Client: The target is a type II haloacid dehalogenase from Halobacteriales.

Target sequence: MPLRANEIEAITVDSYGTIVDPSAAERVVTEYTDDPDPLLAHWRAKYLSYVMIANAVEDYRPFDELIAAALEQALGAYGIETTAAEREGILDVFDELDPFEDVQSGLARLAEEHDVYVLSMGTPAMLEKLLDHAGIGAFVEDTISVHEIRMFKPDAAVYRHGAGRVGAPIERIAHAAGPAFDVRGAMAAGMQGVWIDRTGEPWDPWFPDPDIAIETFDEFADVLGI

Starting minibinder: MVQRLRRLFIRAVRADGRHMALGKMMAQILAFFKATGDPEAQRRMRRLAEALEGFLEHPSEEAFQRVVRTINDAYGYAKEQAAR

Predicted starting complex, target first:
Amino acid sequence: MPLRANEIEAITVDSYGTIVDPSAAERVVTEYTDDPDPLLAHWRAKYLSYVMIANAVEDYRPFDELIAAALEQALGAYGIETTAAEREGILDVFDELDPFEDVQSGLARLAEEHDVYVLSMGTPAMLEKLLDHAGIGAFVEDTISVHEIRMFKPDAAVYRHGAGRVGAPIERIAHAAGPAFDVRGAMAAGMQGVWIDRTGEPWDPWFPDPDIAIETFDEFADVLGI
Amino acid sequence: MVQRLRRLFIRAVRADGRHMALGKMMAQILAFFKATGDPEAQRRMRRLAEALEGFLEHPSEEAFQRVVRTINDAYGYAKEQAAR
């Protein structure tokens, strides 16, 4: 089903893997392994798995705690011994993740014509640091954290909470995200789904197609005619 | 006023990318002034809005430097109030 651009009243955007690139952690992880890519992929898969488990067993923990636990598990799985201080040093990279190159210009374009909100797994403290480091706070109307309701994406409650904070009918909100599961969750809750393909990996064949598949926020603005 | 100031700044960034370098200060100004209603804050927001409007109406190096000075003034006020 194509994007209904003329029916969009507000835009929500994901943060990690959409605005900022967590693979930038490679610089720090190379101090511990000659082959950082598999470790980084394992780490990411693990903390996203923890998110799904937390929802299923109803044991919410702040996202930074899940990221930390997943790092310890991933290092252990690869036979890498670390101290708590070393792991804290690796985790600090999440305060300094750089935005994708299109983000500043693309969000400025979108924000000229639409209210833009961040709807994110990150805690409010994580999002404050993220927006400050990426230099995009002036383009974002507000941030909306899953921490406010202690439930992770892709649970529909997250997207309904987002719609309530935005103050628009959920079907008039476009959610832009890099991770496919987030696009899927937003669409299941009734939002329009914009997939910002950051990885070049194919769309998940089990999921319904996104309302649109693009690669940058500039393309999103182009599709909206702005 | 905060919403209007945000939109003026976004338009300035789109008109002249040099304004992007002011983005971090602007974000902190907007966050602080969203939380306060005091008359001194409102006066500074109006001055900043006027500087941005002036740039948008008649772009020039002088107009840009006026935006820079006005942002620095508003930022300094916000930081001083936050330290209390």

Consultant: All structures here are computed, so every effect on binding is a prediction, not a measurement.

Client: What do Arg7→Leu and Ile10→Arg, in the binder's first helix, do?

Consultant: They are predicted to diminish binding, and the model cannot place the variant reliably. Arg7 has no steady partner, but Ile10 rests against the target's Ala111, Glu112 and Phe139. A long, charged side chain may suit that partly nonpolar spot poorly. The starting design stays.

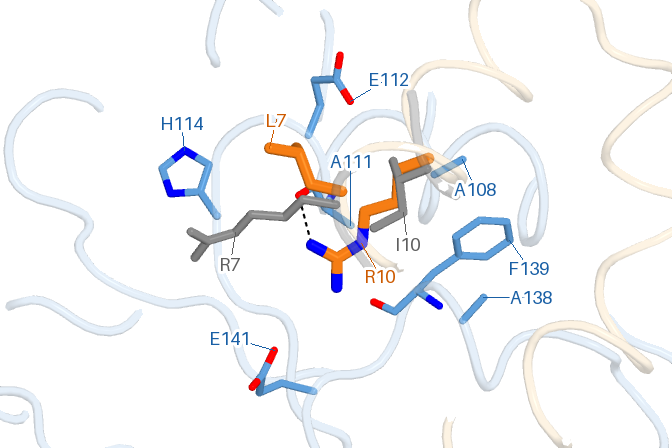
Ile10→Arg and Arg7→Leu near target Ala111, Glu112 and Phe139, with old side chains gray, new ones orange and target residues blue. The close-ups each come from a single predicted structure, whose polar contacts are dashed; the text counts only contacts that most of the models share.

Client: And Gln3→Arg in helix 1, with Lys79→Glu in helix 4?

Consultant: This variant is more likely to bind, by the model, and becomes the best design so far. Gln3 hydrogen-bonds to target Glu141, whereas Arg3 forms a salt bridge with target Asp115. Position 79 makes no lasting contact either way, so pairing opposite charges is the likelier cause, though the mutations come together.

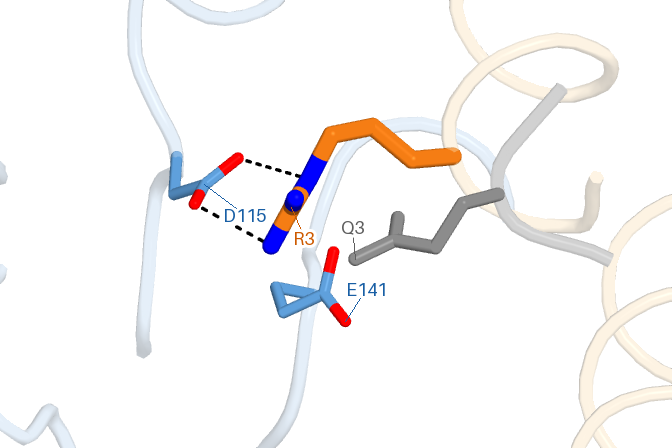
Gln3→Arg with target Asp115 and Glu141.

Client: What about Leu30→Val in helix 2?

Consultant: It is predicted to be strongly deleterious and is dropped. Leu30 lies against target Ala138, and with valine no convincing complex emerges. Valine is shorter and less comfortable in a helix, so it may fall short or unsettle the binder.

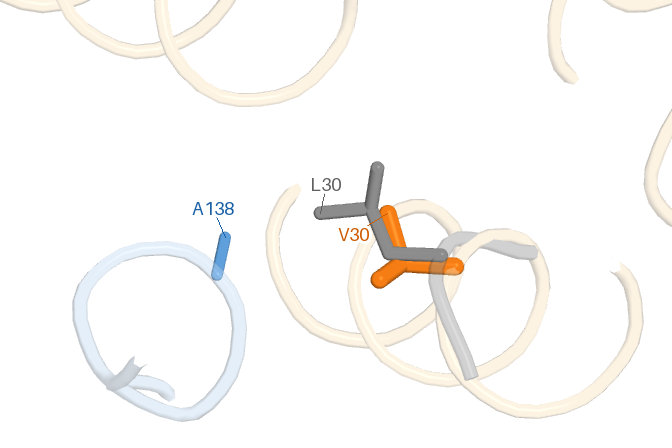
Leu30→Val with target Ala138.

Client: How does Ala27→Arg, on the same helix, fare?

Consultant: The model makes it less likely to bind, so alanine stays. Ala27 sits against the target's Gly137 and Ala138. Arginine keeps Gly137 and gains a salt bridge to target Glu128, but binder positions 27 and 30 both leave Ala138, and binder Lys34 loses a hydrogen bond to target Glu141's backbone. The new charge pair apparently cannot make up for that.

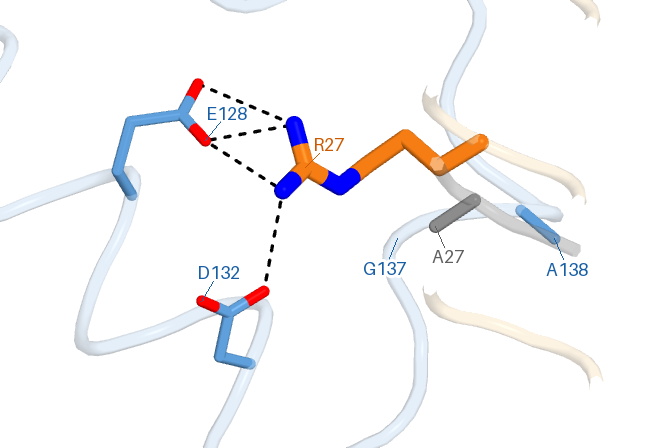
Ala27→Arg with target Glu128, Gly137 and Ala138.

Client: Suppose we combine Phe9→Lys in helix 1 with Lys24→Tyr in helix 2.

Consultant: Predicted binding diminishes sharply, and both are discarded. Phe9 covers target Ala138 and Lys24 leans on target Asp132, while the variant finds no dependable placement. Putting charge on a nonpolar contact could be costly, as could removing it beside an acid.

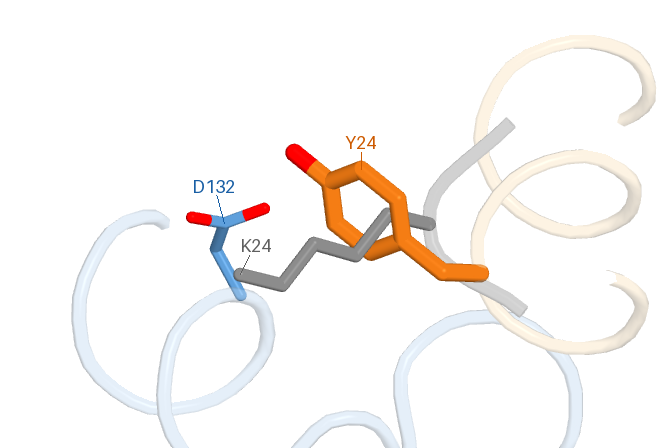
Lys24→Tyr, laid onto the earlier design's pose, with target Asp132.

Client: And Phe9→Tyr, Lys24→Met and Ala27→Leu?

Consultant: That trio is also far less likely to bind, by the model, and is set aside. The original residues touch the target's Ala138, Asp132 and Gly137, but the new complex is too uncertain to read. Tyrosine's hydroxyl or leucine's branching might fit badly; neither can be singled out.

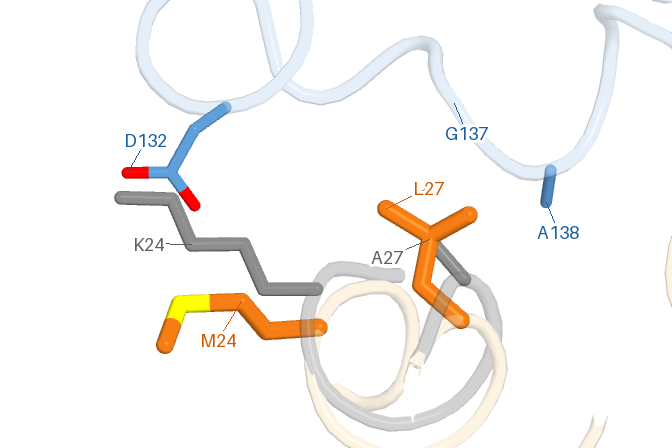
Ala27→Leu and Lys24→Met with target Asp132, Gly137 and Ala138.

Client: What if Lys24→Met comes with Leu30→Phe?

Consultant: The pair is predicted to be deleterious and is not kept. Met24 still meets target Asp132 and Phe30 still meets target Ala138, but binder Met26 loses its hold on Ala138. The ring may displace that neighbor, and methionine offers the aspartate no positive charge.

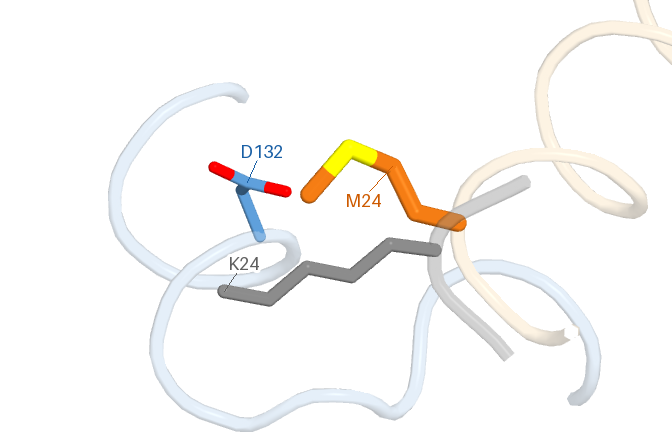
Lys24→Met with target Asp132.

Client: Back in helix 1, what about Arg6→Phe and Arg7→Leu?

Consultant: They are predicted to diminish binding greatly, leaving no credible complex, so both arginines stay. Arg6 lies along the target's Ala138 and Phe139 and pairs with its Glu141. In the best design so far, Arg7 touches target Glu112 and pairs with target Asp115. Hydrophobic replacements can make neither salt bridge.

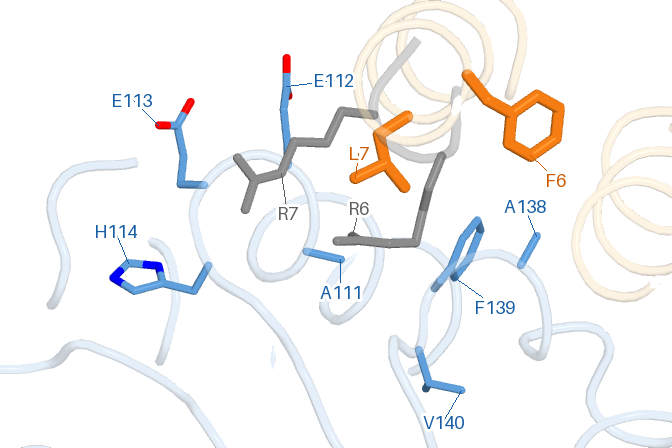
Arg6→Phe and Arg7→Leu, laid onto the earlier design's pose, with target Glu112, Ala138 and Phe139.

Client: How about Arg3→Phe with Leu30→Phe?

Consultant: By the model, this version is much less likely to bind, and it is rejected. It has no reliable placement, where Arg3 had bridged to target Asp115 and Leu30 had touched target Ala138. An earlier Phe30 variant still docked, which casts suspicion on the lost charge, although that variant also carried Met24.

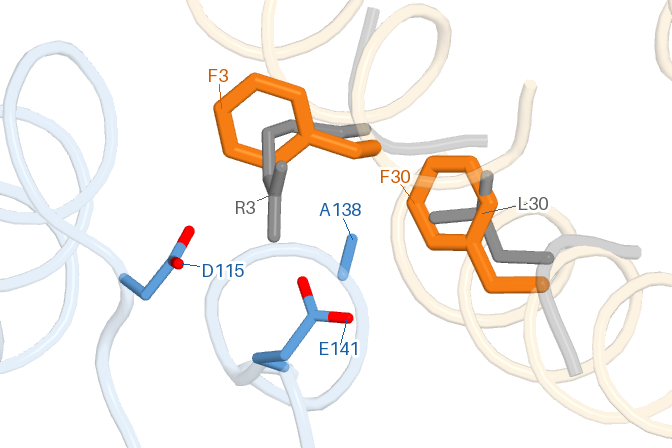
Arg3→Phe and Leu30→Phe with target Asp115, Ala138 and Glu141.

Client: What does Ala27→Phe do alone?

Consultant: It is predicted to boost binding and gives the new best design so far. The ring gives up target Ala138, keeps Gly137 and reaches the target's Leu131 and Asp132. Binder Phe9 gains target Phe139, and binder Lys24 and Gln28 add hydrogen bonds, though a few other contacts disappear. A flat, nonpolar ring seems to suit the surface by Leu131 better than arginine does.

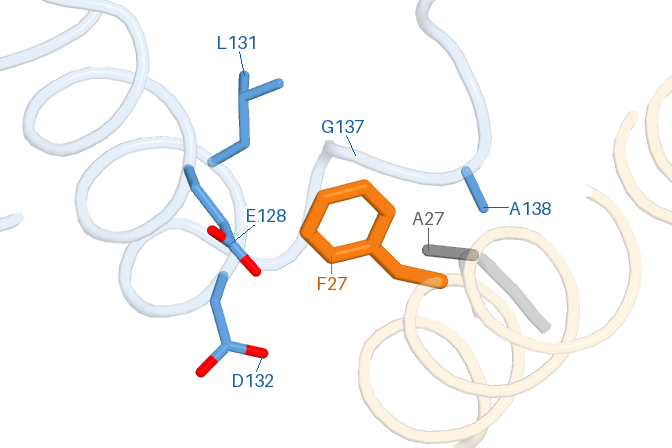
Ala27→Phe with target Leu131, Asp132, Gly137 and Ala138.

Client: What follows from Arg6→Asp with Met20→Trp in helix 2?

Consultant: The combination is predicted to be highly deleterious, with no trustworthy docking, and is abandoned. Arg6 bonds to the target's Val140 backbone and Glu141 side chain, and aspartate would probably repel that glutamate. Met20 fits against the target's Gln104 and Phe139, where rigid tryptophan may be too large.

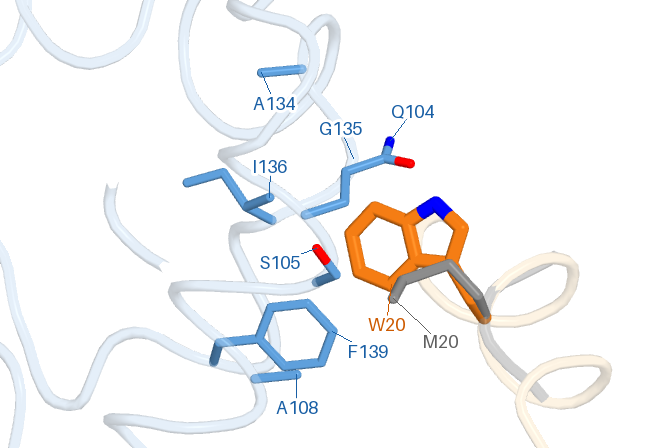
Met20→Trp, laid onto the earlier design's pose, with target Gln104 and Phe139.

Client: And Ile10→Ala with Gly23→Ala, one in each of those helices?

Consultant: Together they are predicted to be beneficial, and both enter the best design so far. Ala10 keeps isoleucine's target partners, Ala111, Glu112 and Phe139. Gly23 only grazes target Ala138, while Ala23 sets a methyl against Phe139. Binder Arg6 also gains Phe139 and a hydrogen bond to Ala138's backbone, though binder Lys24 and Gln28 lose their recent bonds. The helices may seat more snugly, and alanine favors helix formation.

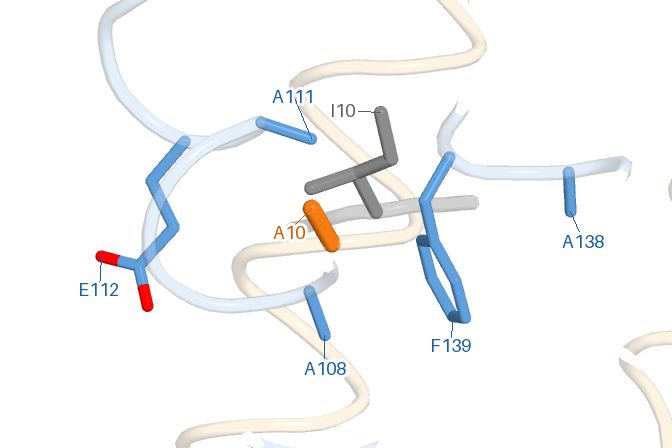
Ile10→Ala with target Ala111, Glu112 and Phe139.

Client: What about Arg11→Tyr and Val13→Met in helix 1?

Consultant: Binding is predicted to diminish steeply, so neither is retained. Arg11 lies against target Glu112 and Val13 against target Phe139; the variant's placement is uncertain. Tyrosine removes a charge beside an acid, and the longer methionine may crowd the ring.

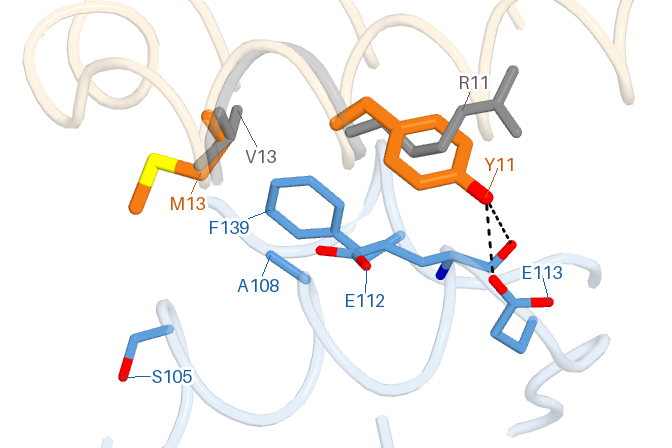
Arg11→Tyr and Val13→Met with target Glu112 and Phe139.

Client: And Arg6→Gly, Phe9→Leu and Arg14→Gln, all on that helix?

Consultant: The model finds this far less likely to bind, with no clear docking, and the set is dropped. Glycine forfeits Arg6's backbone hydrogen bonds and its bridge to target Glu141. Leucine offers less surface than Phe9 to the target's Ala138 and Phe139. Glutamine would relieve Arg14's like-charge approach to target Arg109, but sacrifices its bridge to target Glu112. Any of these losses could matter.

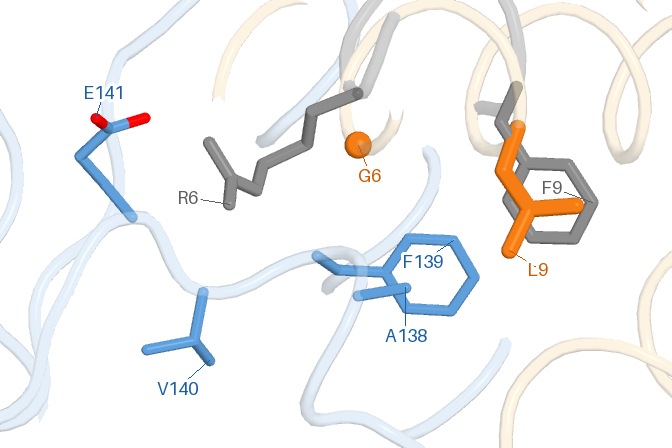
Arg6→Gly and Phe9→Leu with target Ala138, Phe139, Val140 and Glu141.

Client: How do Met20→Asn and Ala23→Phe fare?

Consultant: They are predicted to be severely deleterious and are left behind. Both original residues touch target Phe139, and Met20 also reaches target Gln104. Without a reliable complex I can only infer that asparagine is too short and polar, or that phenylalanine overfills a methyl-sized space.

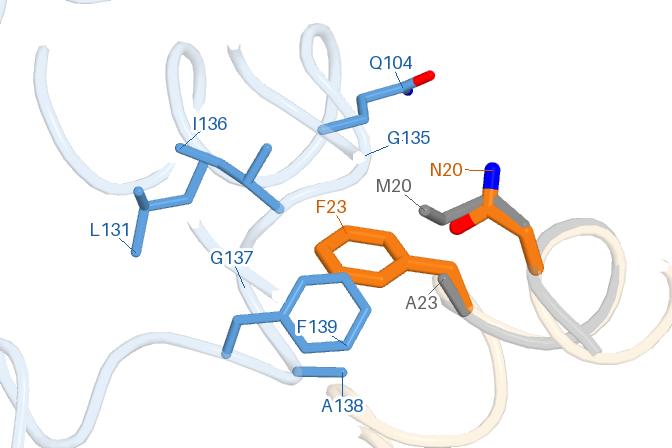
Met20→Asn and Ala23→Phe, laid onto the earlier design's pose, with target Gln104 and Phe139.

Client: What about Arg7→Tyr with Phe27→Leu?

Consultant: That variant is much less likely to bind, by the model, and cannot be placed with confidence, so the best design so far stands. Tyrosine cannot reproduce Arg7's salt bridge to target Asp115, and leucine may not match Phe27's fit against the target's Leu131 and Gly137.

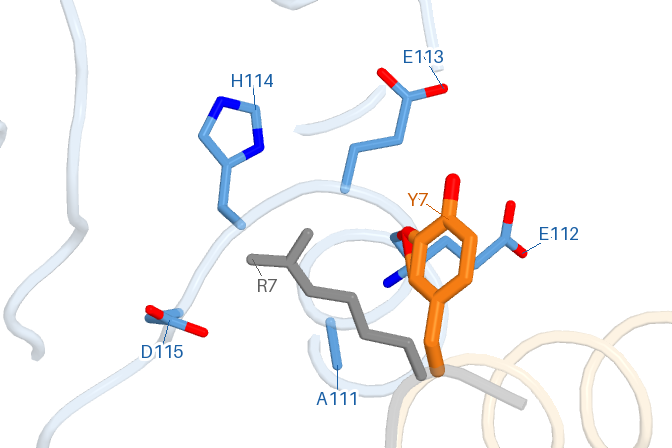
Arg7→Tyr with target Glu112 and Asp115.

Client: And Met26→Val, Phe27→Ala and Ala31→Lys in helix 2?

Consultant: These are predicted to boost binding, and all three are kept. Val26 maintains methionine's contact with target Ala138. Ala27 gives up target Leu131 but keeps Gly137 and regains Ala138. Lys31 forms a salt bridge with target Glu128, where alanine had no steady partner, and binder Arg7 adds a hydrogen bond to target Glu113's backbone. Reaching Glu128 from position 31 may spare the packing that Arg27 disturbed, though no mutation is isolated here.

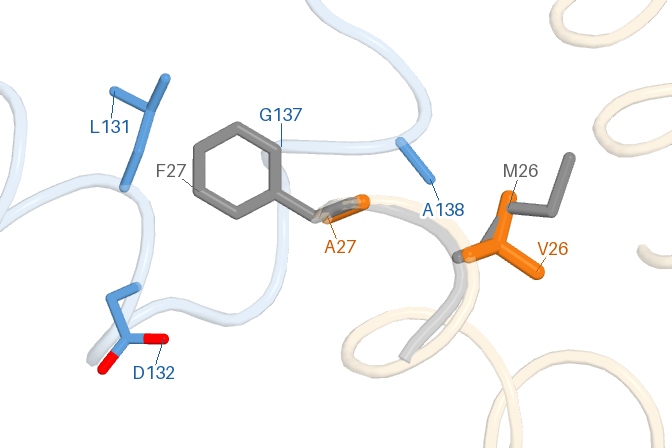
Phe27→Ala and Met26→Val with target Leu131, Gly137 and Ala138.

Client: Which design is best overall?

Consultant: That last one, which is far more likely to bind than the start, by the model, and has a confidently predicted interface. It carries Gln3→Arg, Ile10→Ala, Gly23→Ala, Met26→Val, Ala31→Lys and Lys79→Glu.

Final sequence: MVRRLRRLFARAVRADGRHMALAKMVAQILKFFKATGDPEAQRRMRRLAEALEGFLEHPSEEAFQRVVRTINDAYGYAEEQAAR

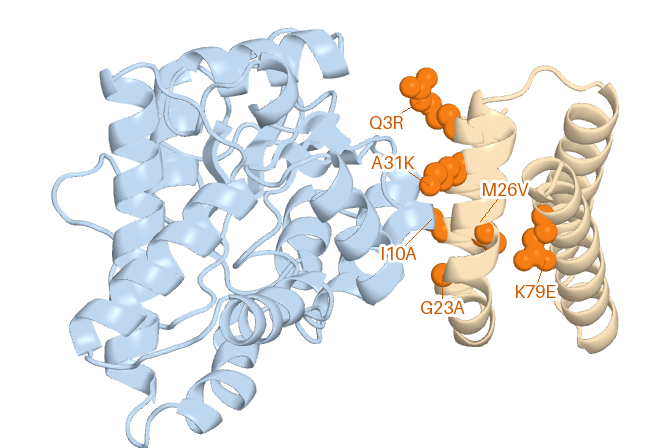
The final complex, with the target pale blue, the binder pale orange and side chains that differ from the start as orange spheres.

Client: So what does this target want from a binder?

Consultant: The predictions favor a close nonpolar fit around the target's Ala138 and Phe139, supplied by binder Phe9, Val13, Met20 and Val26, with small alanines at 10 and 23. Position 27 accepts alanine or phenylalanine, depending on its neighbors. Leucine remains the preferred choice at 30, although it makes no steady contact in the final complex.

Around that core, they favor positive charges facing the target's acids: binder Arg3 and Arg7 at Asp115, Arg3 and Arg6 at Glu141, Arg11 and Arg14 at Glu112, Lys31 at Glu128 and Lys34 at Asp142. Arg6 also hydrogen-bonds to the target's backbone at Gly137, Ala138 and Val140.

They disfavor stripping out those arginines, putting charge at binder positions 9, 10 or 27, and adding bulk at 13, 20 or 23. Most of these warnings come from combined mutations, so they are less certain for any single position.